# Walking the interface between a minibinder and a Nostocales PAS domain

A tryptophan near the end of the target's chain was the bulkiest residue of the binding site, a surface of strands and loops that mixed valines and aromatic rings with polar side chains. The target was a PAS domain-containing protein from Nostocales, and its sequence here may cover just one domain. All structures and binding outcomes below came from computational prediction, and none was measured in an experiment.

Target sequence: MNIILSKAQETNISQKKSLTRHHPSKYGVIVFDYQLQIDHINQQAQTMTGWELHEAKGKIFTEILKVVEQKTLLNLENTIISTIQERATLYFHNGILLMAKNGNMISIASSTNSFKNNQNKLTGGVIVFWEAT

Starting binder, 69 residues: MKKRKKSIEEIQKIQDEFSEDYIKIVKKILGIDEDDDDFIDLSKMNPEQKKEKDKAFKELLDKYEDKLN

Modelled complex:
């Protein structure tokens, strides 16, 4: 680590990253608890879904992250919930559409990691999702 | 111009690291030993602990959002 660059450049880099947060991250992030209720979402998740954090907090995450299979338009809520409760990880490479609050549809990919204790009980999870193309 | 998209393995590795840090934070706030395999129940948090959790989660999410980009 360059001693001359350490503190001042870390501060400048942090400010620069903070300023570029007006340009959202590529990745939406949702954190949910053991009841599948939203604990937190980042700015990109708010932008993509159309839900603000204060509106989303406490809701079941599938109320905000409404996804359908692109080819069939089948709602994937039950599949997602079942998989989270049975598995630690769920991945959709592509082929799903996010239905935003305003009715816009966005082609996305997503990865979900659920947190489970040694007794295989769900303690929470994190969802990362991003535009597929 | 957009940068290279991360592979699913890279994203899942970042999620695993987030999960580990999340669990450590929750255990610390609830007073559970890091080596303990006890069930973690967030509903046991009092309002002061919830505020501490929210602050720590914001910092954690910022860190991992940076890694995702």
């Amino acid at each position: 680590m360059n001693i001359i660059l350490s503190k001042a450049q870390e501060t400048n880099i942090s400010q620069k990253k903070s300023l570029t947060r007006h340009h959202p991250s590529k990745y939406g992030v949702i954190v949910f608890d053991y009841q599948l209720q939203i604990d937190h979402i980042n700015q990109q998740a708010q932008t993509m879904t159309g839900w603000e954090l204060h509106e989303a907090k406490g809701k079941i995450f599938t109320e905000i992250l409404k996804v359908v299979e692109q080819k069939t338009l089948l709602n994937l809520e039950n599949t997602i919930i079942s998989t989270i409760q049975e598995r630690a990880t769920l991945y959709f490479h592509n082929g799903i559409l996010l239905m935003a609050k305003n009715g816009n549809m966005i082609s996305i990919a997503s990865s979900t990691n659920s947190f489970k204790n040694n007794q295989n009980k769900l303690t929470g999870g994190v969802i990362v999702f991003w535009e597929a193309t | 111009m957009k940068k290279r998209k991360k592979s699913i393995e890279e994203i899942q590795k970042i999620q695993d690291e987030f999960s580990e840090d999340y669990i450590k934070i929750v255990k610390k706030i609830l007073g559970i030993d890091e080596d303990d395999d006890d069930f973690i129940d967030l509903s046991k948090m009092n309002p002061e602990q919830k505020k501490e959790k929210d602050k720590a989660f914001k910092e954690l999410l910022d860190k991992y959002e940076d890694k995702l980009n």

The binder met the target with two helices, the loop between them and both ends of its chain. A script chose the edits, and each variant was compared with its parent, the best design up to that point.

## The two helices and their flanking loops

K6F/D16L/K53V was predicted to diminish binding greatly and was set aside. In the parent, binder Lys6 made a backbone hydrogen bond to target Tyr27, Asp16 in the first helix hydrogen-bonded to target Asn113, and Lys53 in the second formed a salt bridge with target Asp39. The variant could not be placed reliably on the target. Leucine and valine cannot supply those polar side-chain contacts, but with three simultaneous edits no single one could be blamed.

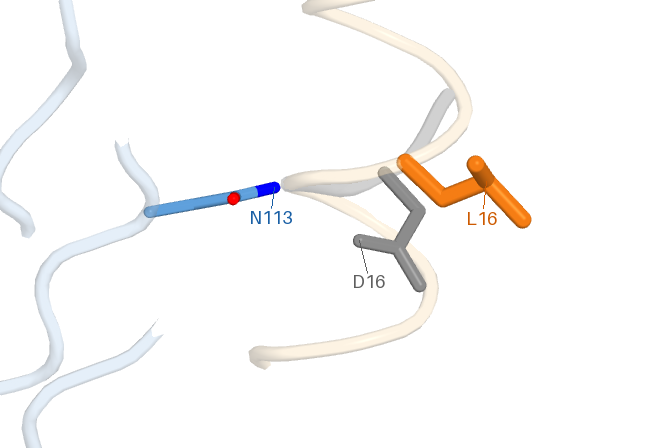
D16L beside target Asn113, with the variant laid onto the parent's pose, the old side chain in gray, the new one in orange and the target residue in blue. Here and below, any dashes link polar atoms that lie close in one sampled model; the description keeps to bonds found in a majority of the models.

E65P also brought a large predicted drop in binding, so the parent stayed. Binder Glu65, late in the second helix, had rested against target Asn42 and hydrogen-bonded to it, whereas the proline variant found no dependable binding position. Proline lacks both the carboxylate and the backbone amide hydrogen that a helix relies on, so it probably cost the contact and disturbed the helix as well.

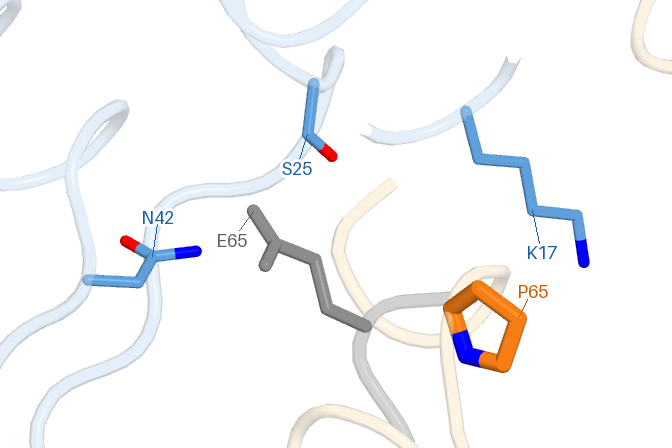
E65P laid onto the parent's pose, with target Lys17, Ser25 and Asn42.

E65L was predicted to diminish binding too, though less severely, and was discarded. Again the complex was too uncertain to read. Leucine suits a helix, but its side chain cannot hydrogen-bond to target Asn42. Together, the two replacements suggested that the polar group of binder Glu65 mattered in itself, and that proline added a structural penalty.

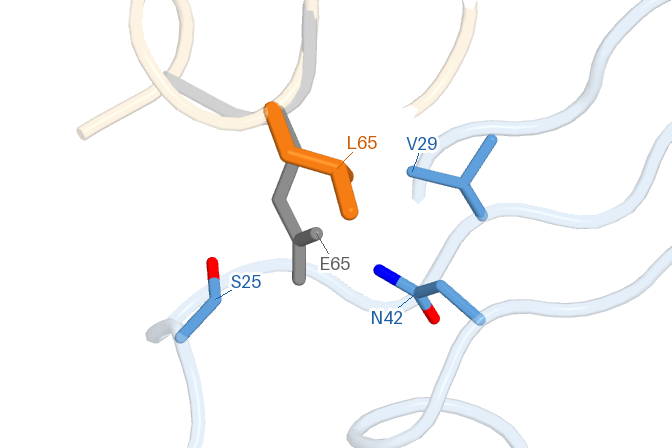
E65L superimposed on the parent's pose, near target Ser25, Val29 and Asn42.

With S19V/D62A/E65P, predicted binding fell sharply, and none of the edits was kept. Binder Ser19 had hydrogen-bonded to target Asn113 and lain against target Phe115, while binder Asp62 had no steady partner. No convincing complex emerged. Because E65P alone had already done comparable damage, the variant said little about the other two edits.

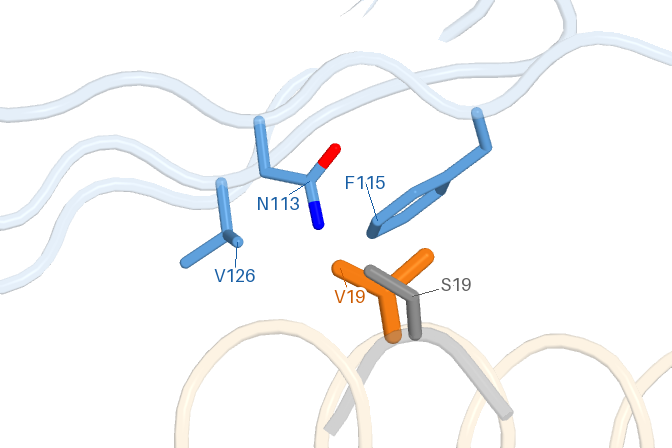
S19V laid onto the parent's pose, with target Asn113, Phe115 and Val126.

F18P/Y22A/D37P was predicted to diminish binding by a wide margin and was dropped. Binder Phe18 and Tyr22, a helical turn apart, had both covered target Val31 and Phe115, with Phe18 also reaching target Val126. In the connecting loop, binder Asp37 had hydrogen-bonded to target Asn118. The variant had no settled placement. Stripping two rings from a hydrophobic patch and putting proline inside a helix were both plausible causes, although the edits were not tested separately.

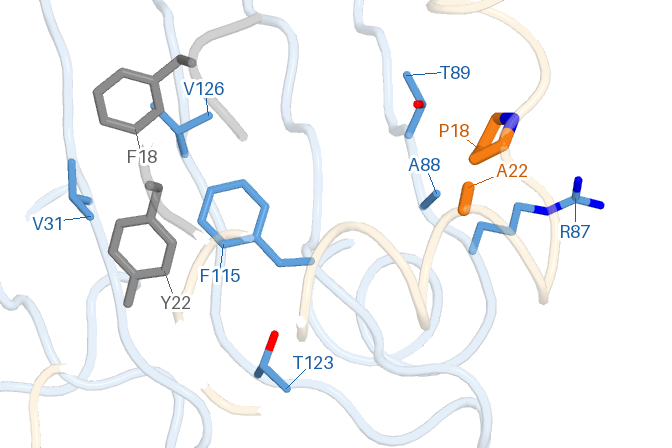
F18P and Y22A overlaid on the parent's pose, with target residues including Val31, Phe115, Thr123 and Val126.

Q15R diminished predicted binding and was not carried forward. Binder Gln15 had nestled among target Ser111, Asn113, Val126 and Val128, hydrogen-bonding to the Ser111 side chain and to the backbones of Ser111 and Val126. A glutamine amide can both donate and accept hydrogen bonds, which suits exposed strand backbone. Arginine's side chain is longer, charged and only a donor, which may be why the variant could not be positioned with confidence.

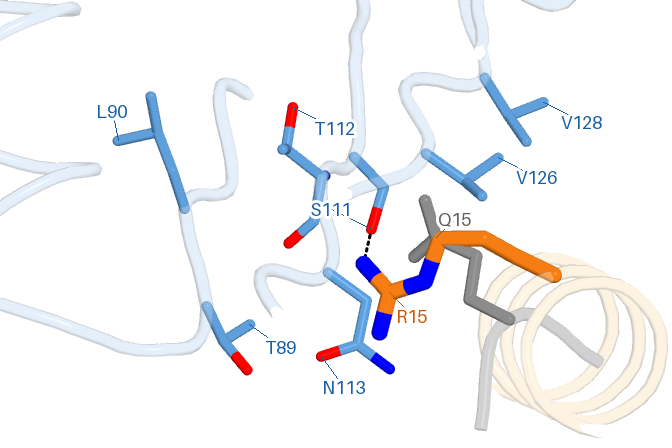
Q15R among target residues including Ser111, Asn113, Val126 and Val128.

## The binder's N-terminal loop

K6Y was predicted to diminish binding strongly, leaving the starting design as the parent. Binder Lys6 had bonded to target Tyr27 through its backbone, which tyrosine could in principle also do, yet the variant gave no trustworthy complex. The contacts did not explain this loss.

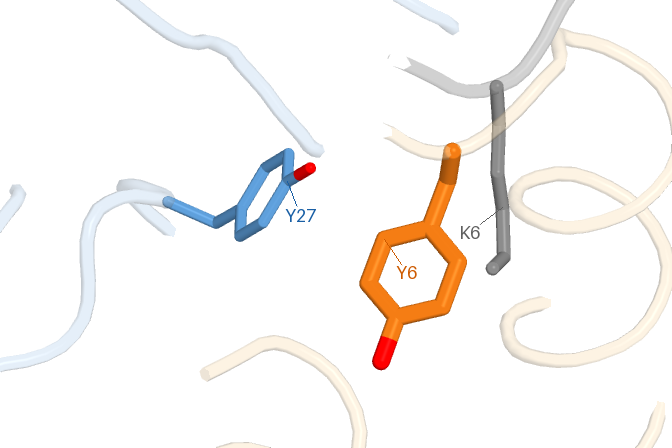
K6Y next to target Tyr27.

K5Y was predicted to boost binding greatly, and the variant became the parent. Binder Lys5 had only grazed target Tyr27, Glu131 and Thr133. The new tyrosine settled against target Lys26, Tyr27 and Trp130, and neighbouring binder Arg4 gained a backbone hydrogen bond to target Lys26. A broad, rigid ring probably suited these aromatic side chains and the aliphatic stem of the target's lysine better than a flexible, charged chain had, and it may have steadied the whole loop.

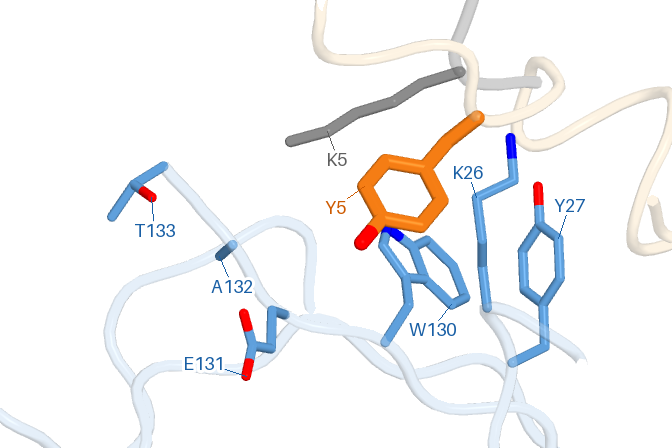
K5Y with target residues including Lys26, Tyr27, Trp130 and Glu131.

## The second helix and the C-terminus

For D54K, the prediction was a steep fall in binding, so aspartate stayed. Binder Asp54 had formed a salt bridge with target Lys57, and after the charge reversal no reliable binding position remained. The likely reason was that an attraction had been replaced by repulsion between two lysines.

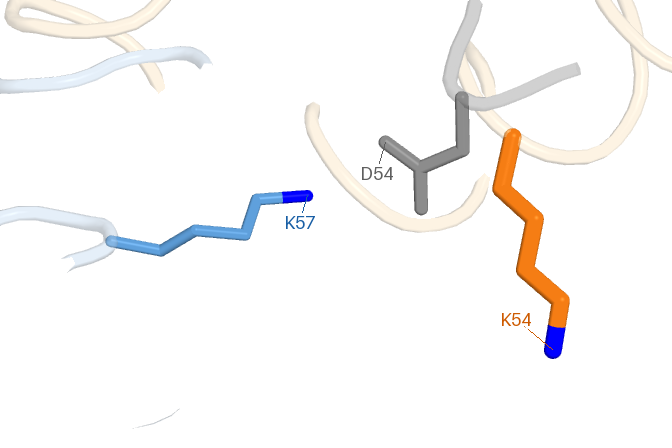
D54K laid onto the parent's pose, opposite target Lys57.

N69D left predicted binding essentially unchanged and was not adopted. Like the asparagine before it, the binder's terminal aspartate lay against target Ser25 and hydrogen-bonded both to that serine and to the backbone of target Lys26. The two side chains are nearly the same shape, and the added charge seemed to matter little.

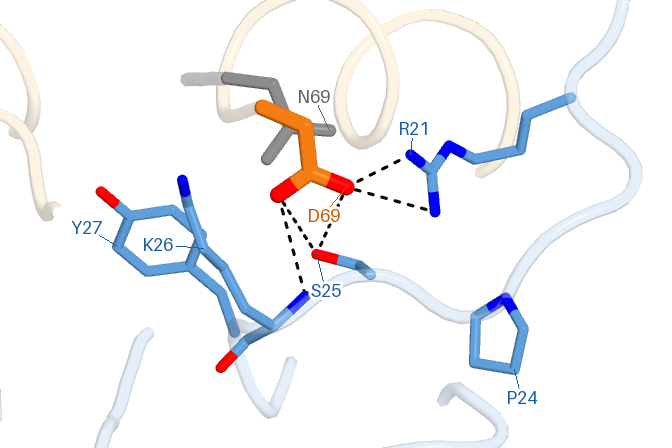
N69D with target residues including Arg21, Ser25 and Lys26.

D37E/F39N/L61V was predicted to boost binding, and all three edits passed into the new parent. Binder Glu37 still touched target Asn118 but lacked the hydrogen bond that aspartate had made. Binder Phe39 had only brushed target Tyr34 and Leu122, and the asparagine replacing it had no steady contact. Binder Val61 sat against target Val29 and His40, as leucine had.

Elsewhere, binder Gln15 gained a backbone hydrogen bond to target Asn113, and binder Phe57 reached target Val31. A smaller residue at position 61 may have let the helices settle differently, or the loop may have benefited from losing an underused hydrophobic ring. No variant isolated any of these edits.

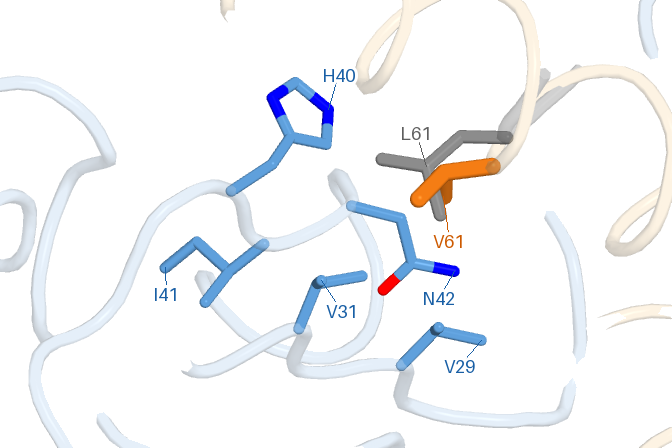
L61V with target residues including Val29, Val31 and His40.

## The first helix and the connecting loop

I11Y/Q15W/K58N was predicted to diminish binding severely and was rejected. Binder Ile11 had fitted against target Tyr27, Val128 and Trp130, binder Gln15 had held its hydrogen bonds to the target's strands, and binder Lys58 had leaned on target His40. The variant's position on the target was unresolved. Two large rings may have crowded this face of the first helix, and losing the glutamine amide was consistent with the cost of Q15R, but each edit's share remained unknown.

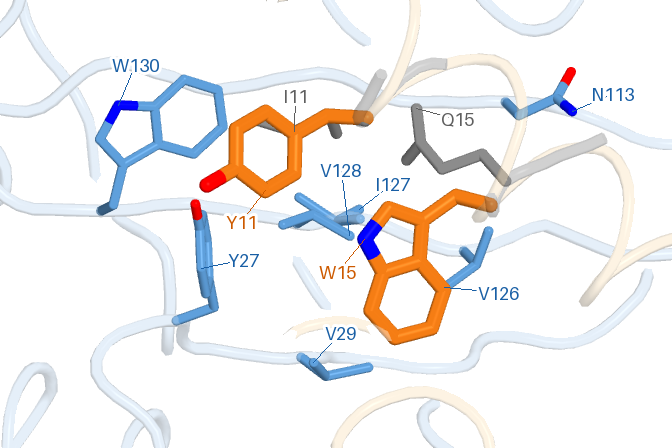
I11Y and Q15W overlaid on the parent's pose, with target residues including Tyr27, Asn113, Val128 and Trp130.

D38E made no appreciable difference to predicted binding, and the parent was retained. Binder Asp38 had hydrogen-bonded to target Asn118, whereas the longer glutamate made only glancing contact with it. Hydrogen bonds between surface loops compete with water, which may be why this one seemed dispensable.

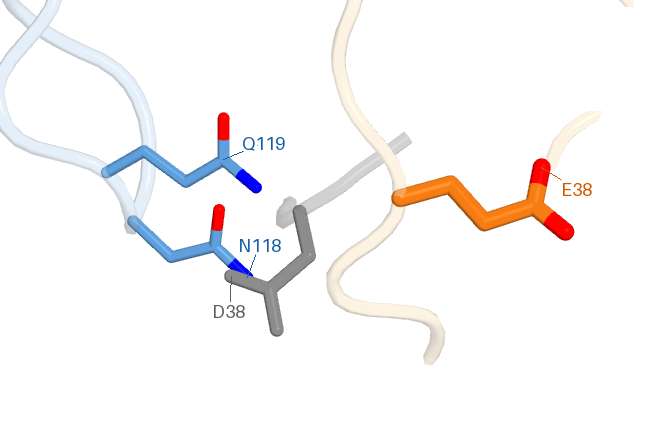
D38E near target Asn118 and Gln119.

S19G was predicted to boost binding and was carried forward. Binder Ser19 had hydrogen-bonded to target Asn113 and rested on target Phe115, while glycine merely skimmed that ring. The backbone bond from binder Gln15 to target Asn113 also disappeared, as did the contact between binder Phe57 and target Val31. These losses did not explain the gain, especially as glycine usually destabilizes a helix. One possibility was that having no side chain eased a tight fit.

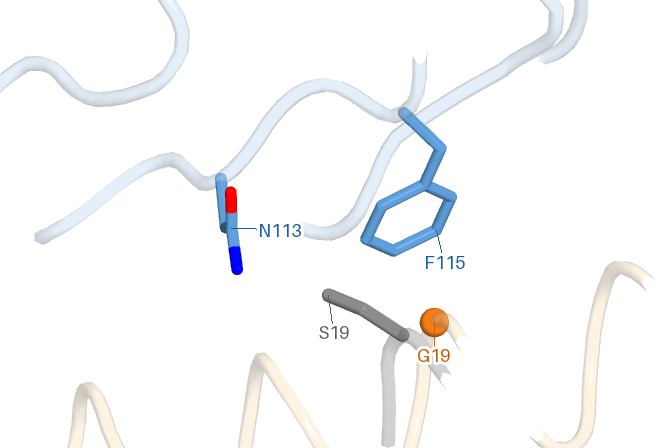
S19G beside target Asn113 and Phe115.

With L42M, predicted binding held about level, so leucine stayed. Binder Leu42 had lain against target Tyr34. Methionine kept that contact and extended to target Thr123, while binder Phe57 regained target Val31. Either hydrophobic side chain appeared adequate in this loop, and the extra contacts brought no evident benefit.

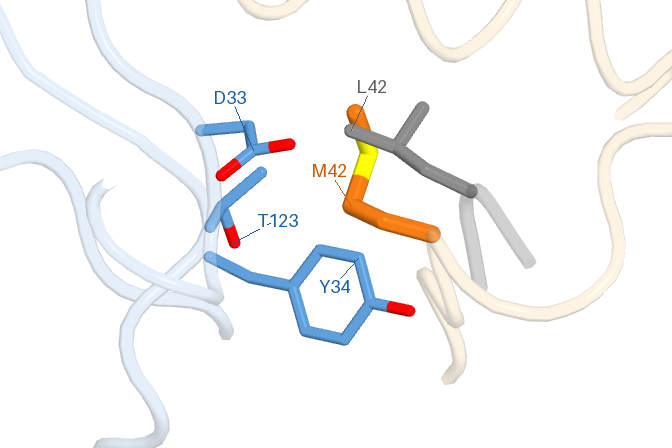
L42M with target Asp33, Tyr34 and Thr123.

## Toward the two ends of the binder

R4K was predicted neither to boost nor to diminish binding noticeably, and it was not kept. The backbone hydrogen bond from binder Arg4 to target Lys26 gave way to faint contact with target Lys26 and Tyr27. That bond had arrived with K5Y, so losing it at so little cost suggested that the earlier gain owed more to the tyrosine's own packing.

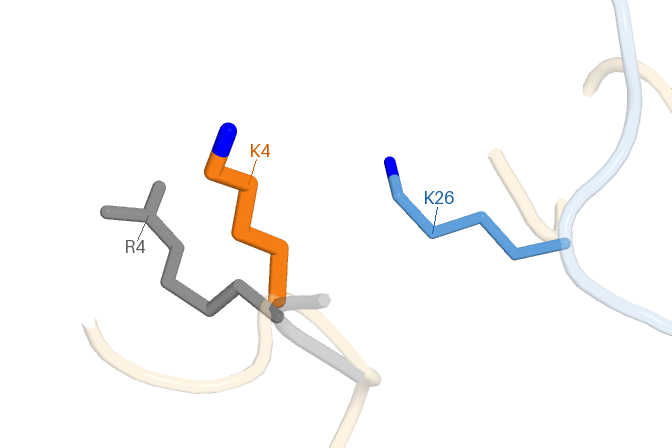
R4K next to target Lys26.

D62E was likewise neutral for predicted binding, and the parent stood. Binder Asp62 had lacked a steady target partner, whereas the longer glutamate formed a salt bridge with target Arg21. Meanwhile, binder Asn69 lost its hydrogen bond to the backbone of target Lys26. The two changes may have offset each other, or the new bridge may simply have been worth little.

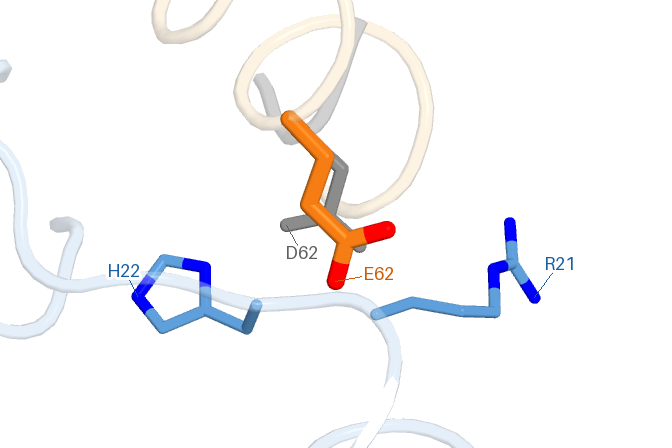
D62E with target Arg21 and His22.

After Y64M, predicted binding was much as before, and the edit was left out. Binder Tyr64 had made no consistent contact with the target, while methionine reached target Val126 and Val128. Its flexible, nonpolar chain was a reasonable match for these valines, and the contacts alone did not show why it brought no gain.

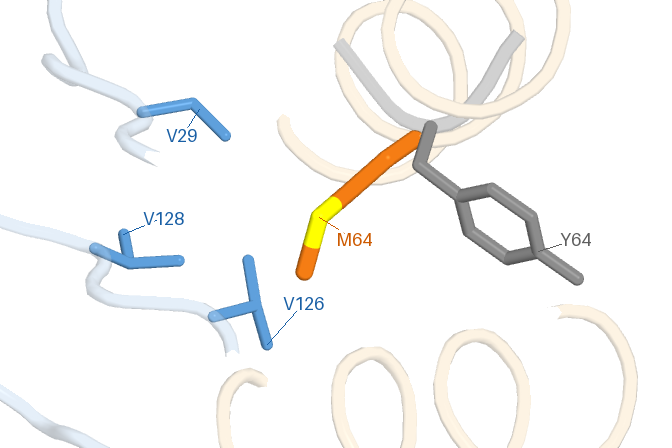
Y64M with target Val29, Val126 and Val128.

## The interface as a whole

The best design was the variant produced by S19G, which carried K5Y/S19G/D37E/F39N/L61V relative to the start. Together these edits were predicted to boost binding greatly, and the interface was modelled with confidence. In this complex, binder Glu37 hydrogen-bonded to target Asn118, and binder Asn39 to target Asn117 and Gln119, although those bonds had been absent when the two edits first appeared.

Final binder: MKKRYKSIEEIQKIQDEFGEDYIKIVKKILGIDEDDEDNIDLSKMNPEQKKEKDKAFKELVDKYEDKLN

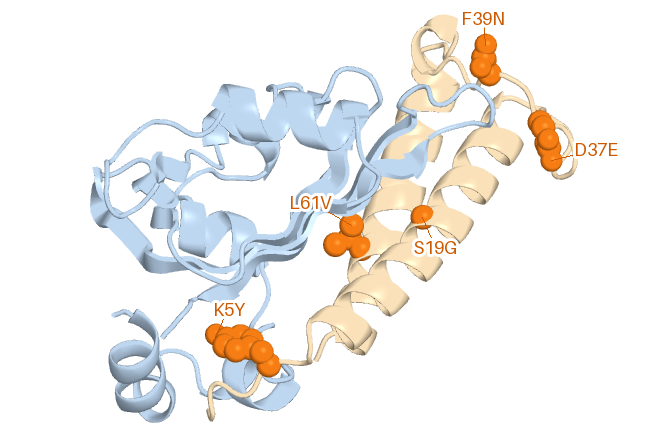
The whole final complex, with the target in pale blue, the binder in pale orange and the side chains that differ from the start as orange spheres.

The predictions favored a binder that covered the target's hydrophobic patches and matched the polar groups around them. The clearest preference was for tyrosine at binder position 5, against target Lys26, Tyr27 and Trp130. Along the first helix, the favored design placed aliphatic Ile11 beside target Val128 and Trp130, and aromatic Phe18 and Tyr22 over target Val31 and Phe115, though these three were only edited in combinations. Single edits supported glutamine at binder position 15, bonding to the target's strand backbone, and glycine over serine at position 19.

On the second helix, the predictions favored an acidic residue at position 54 facing target Lys57 and a hydrogen-bonding glutamate at position 65 beside target Asn42. A small hydrophobic side chain sufficed at position 61, against target Val29 and His40. Conservative swaps at binder positions 4, 38, 42, 62 and 69 made little difference, even when they added contacts. The changes to avoid, as far as these predictions went, were tyrosine at binder position 6, arginine and probably other bulky residues at 15, a positive charge at 54, and leucine or especially proline at 65.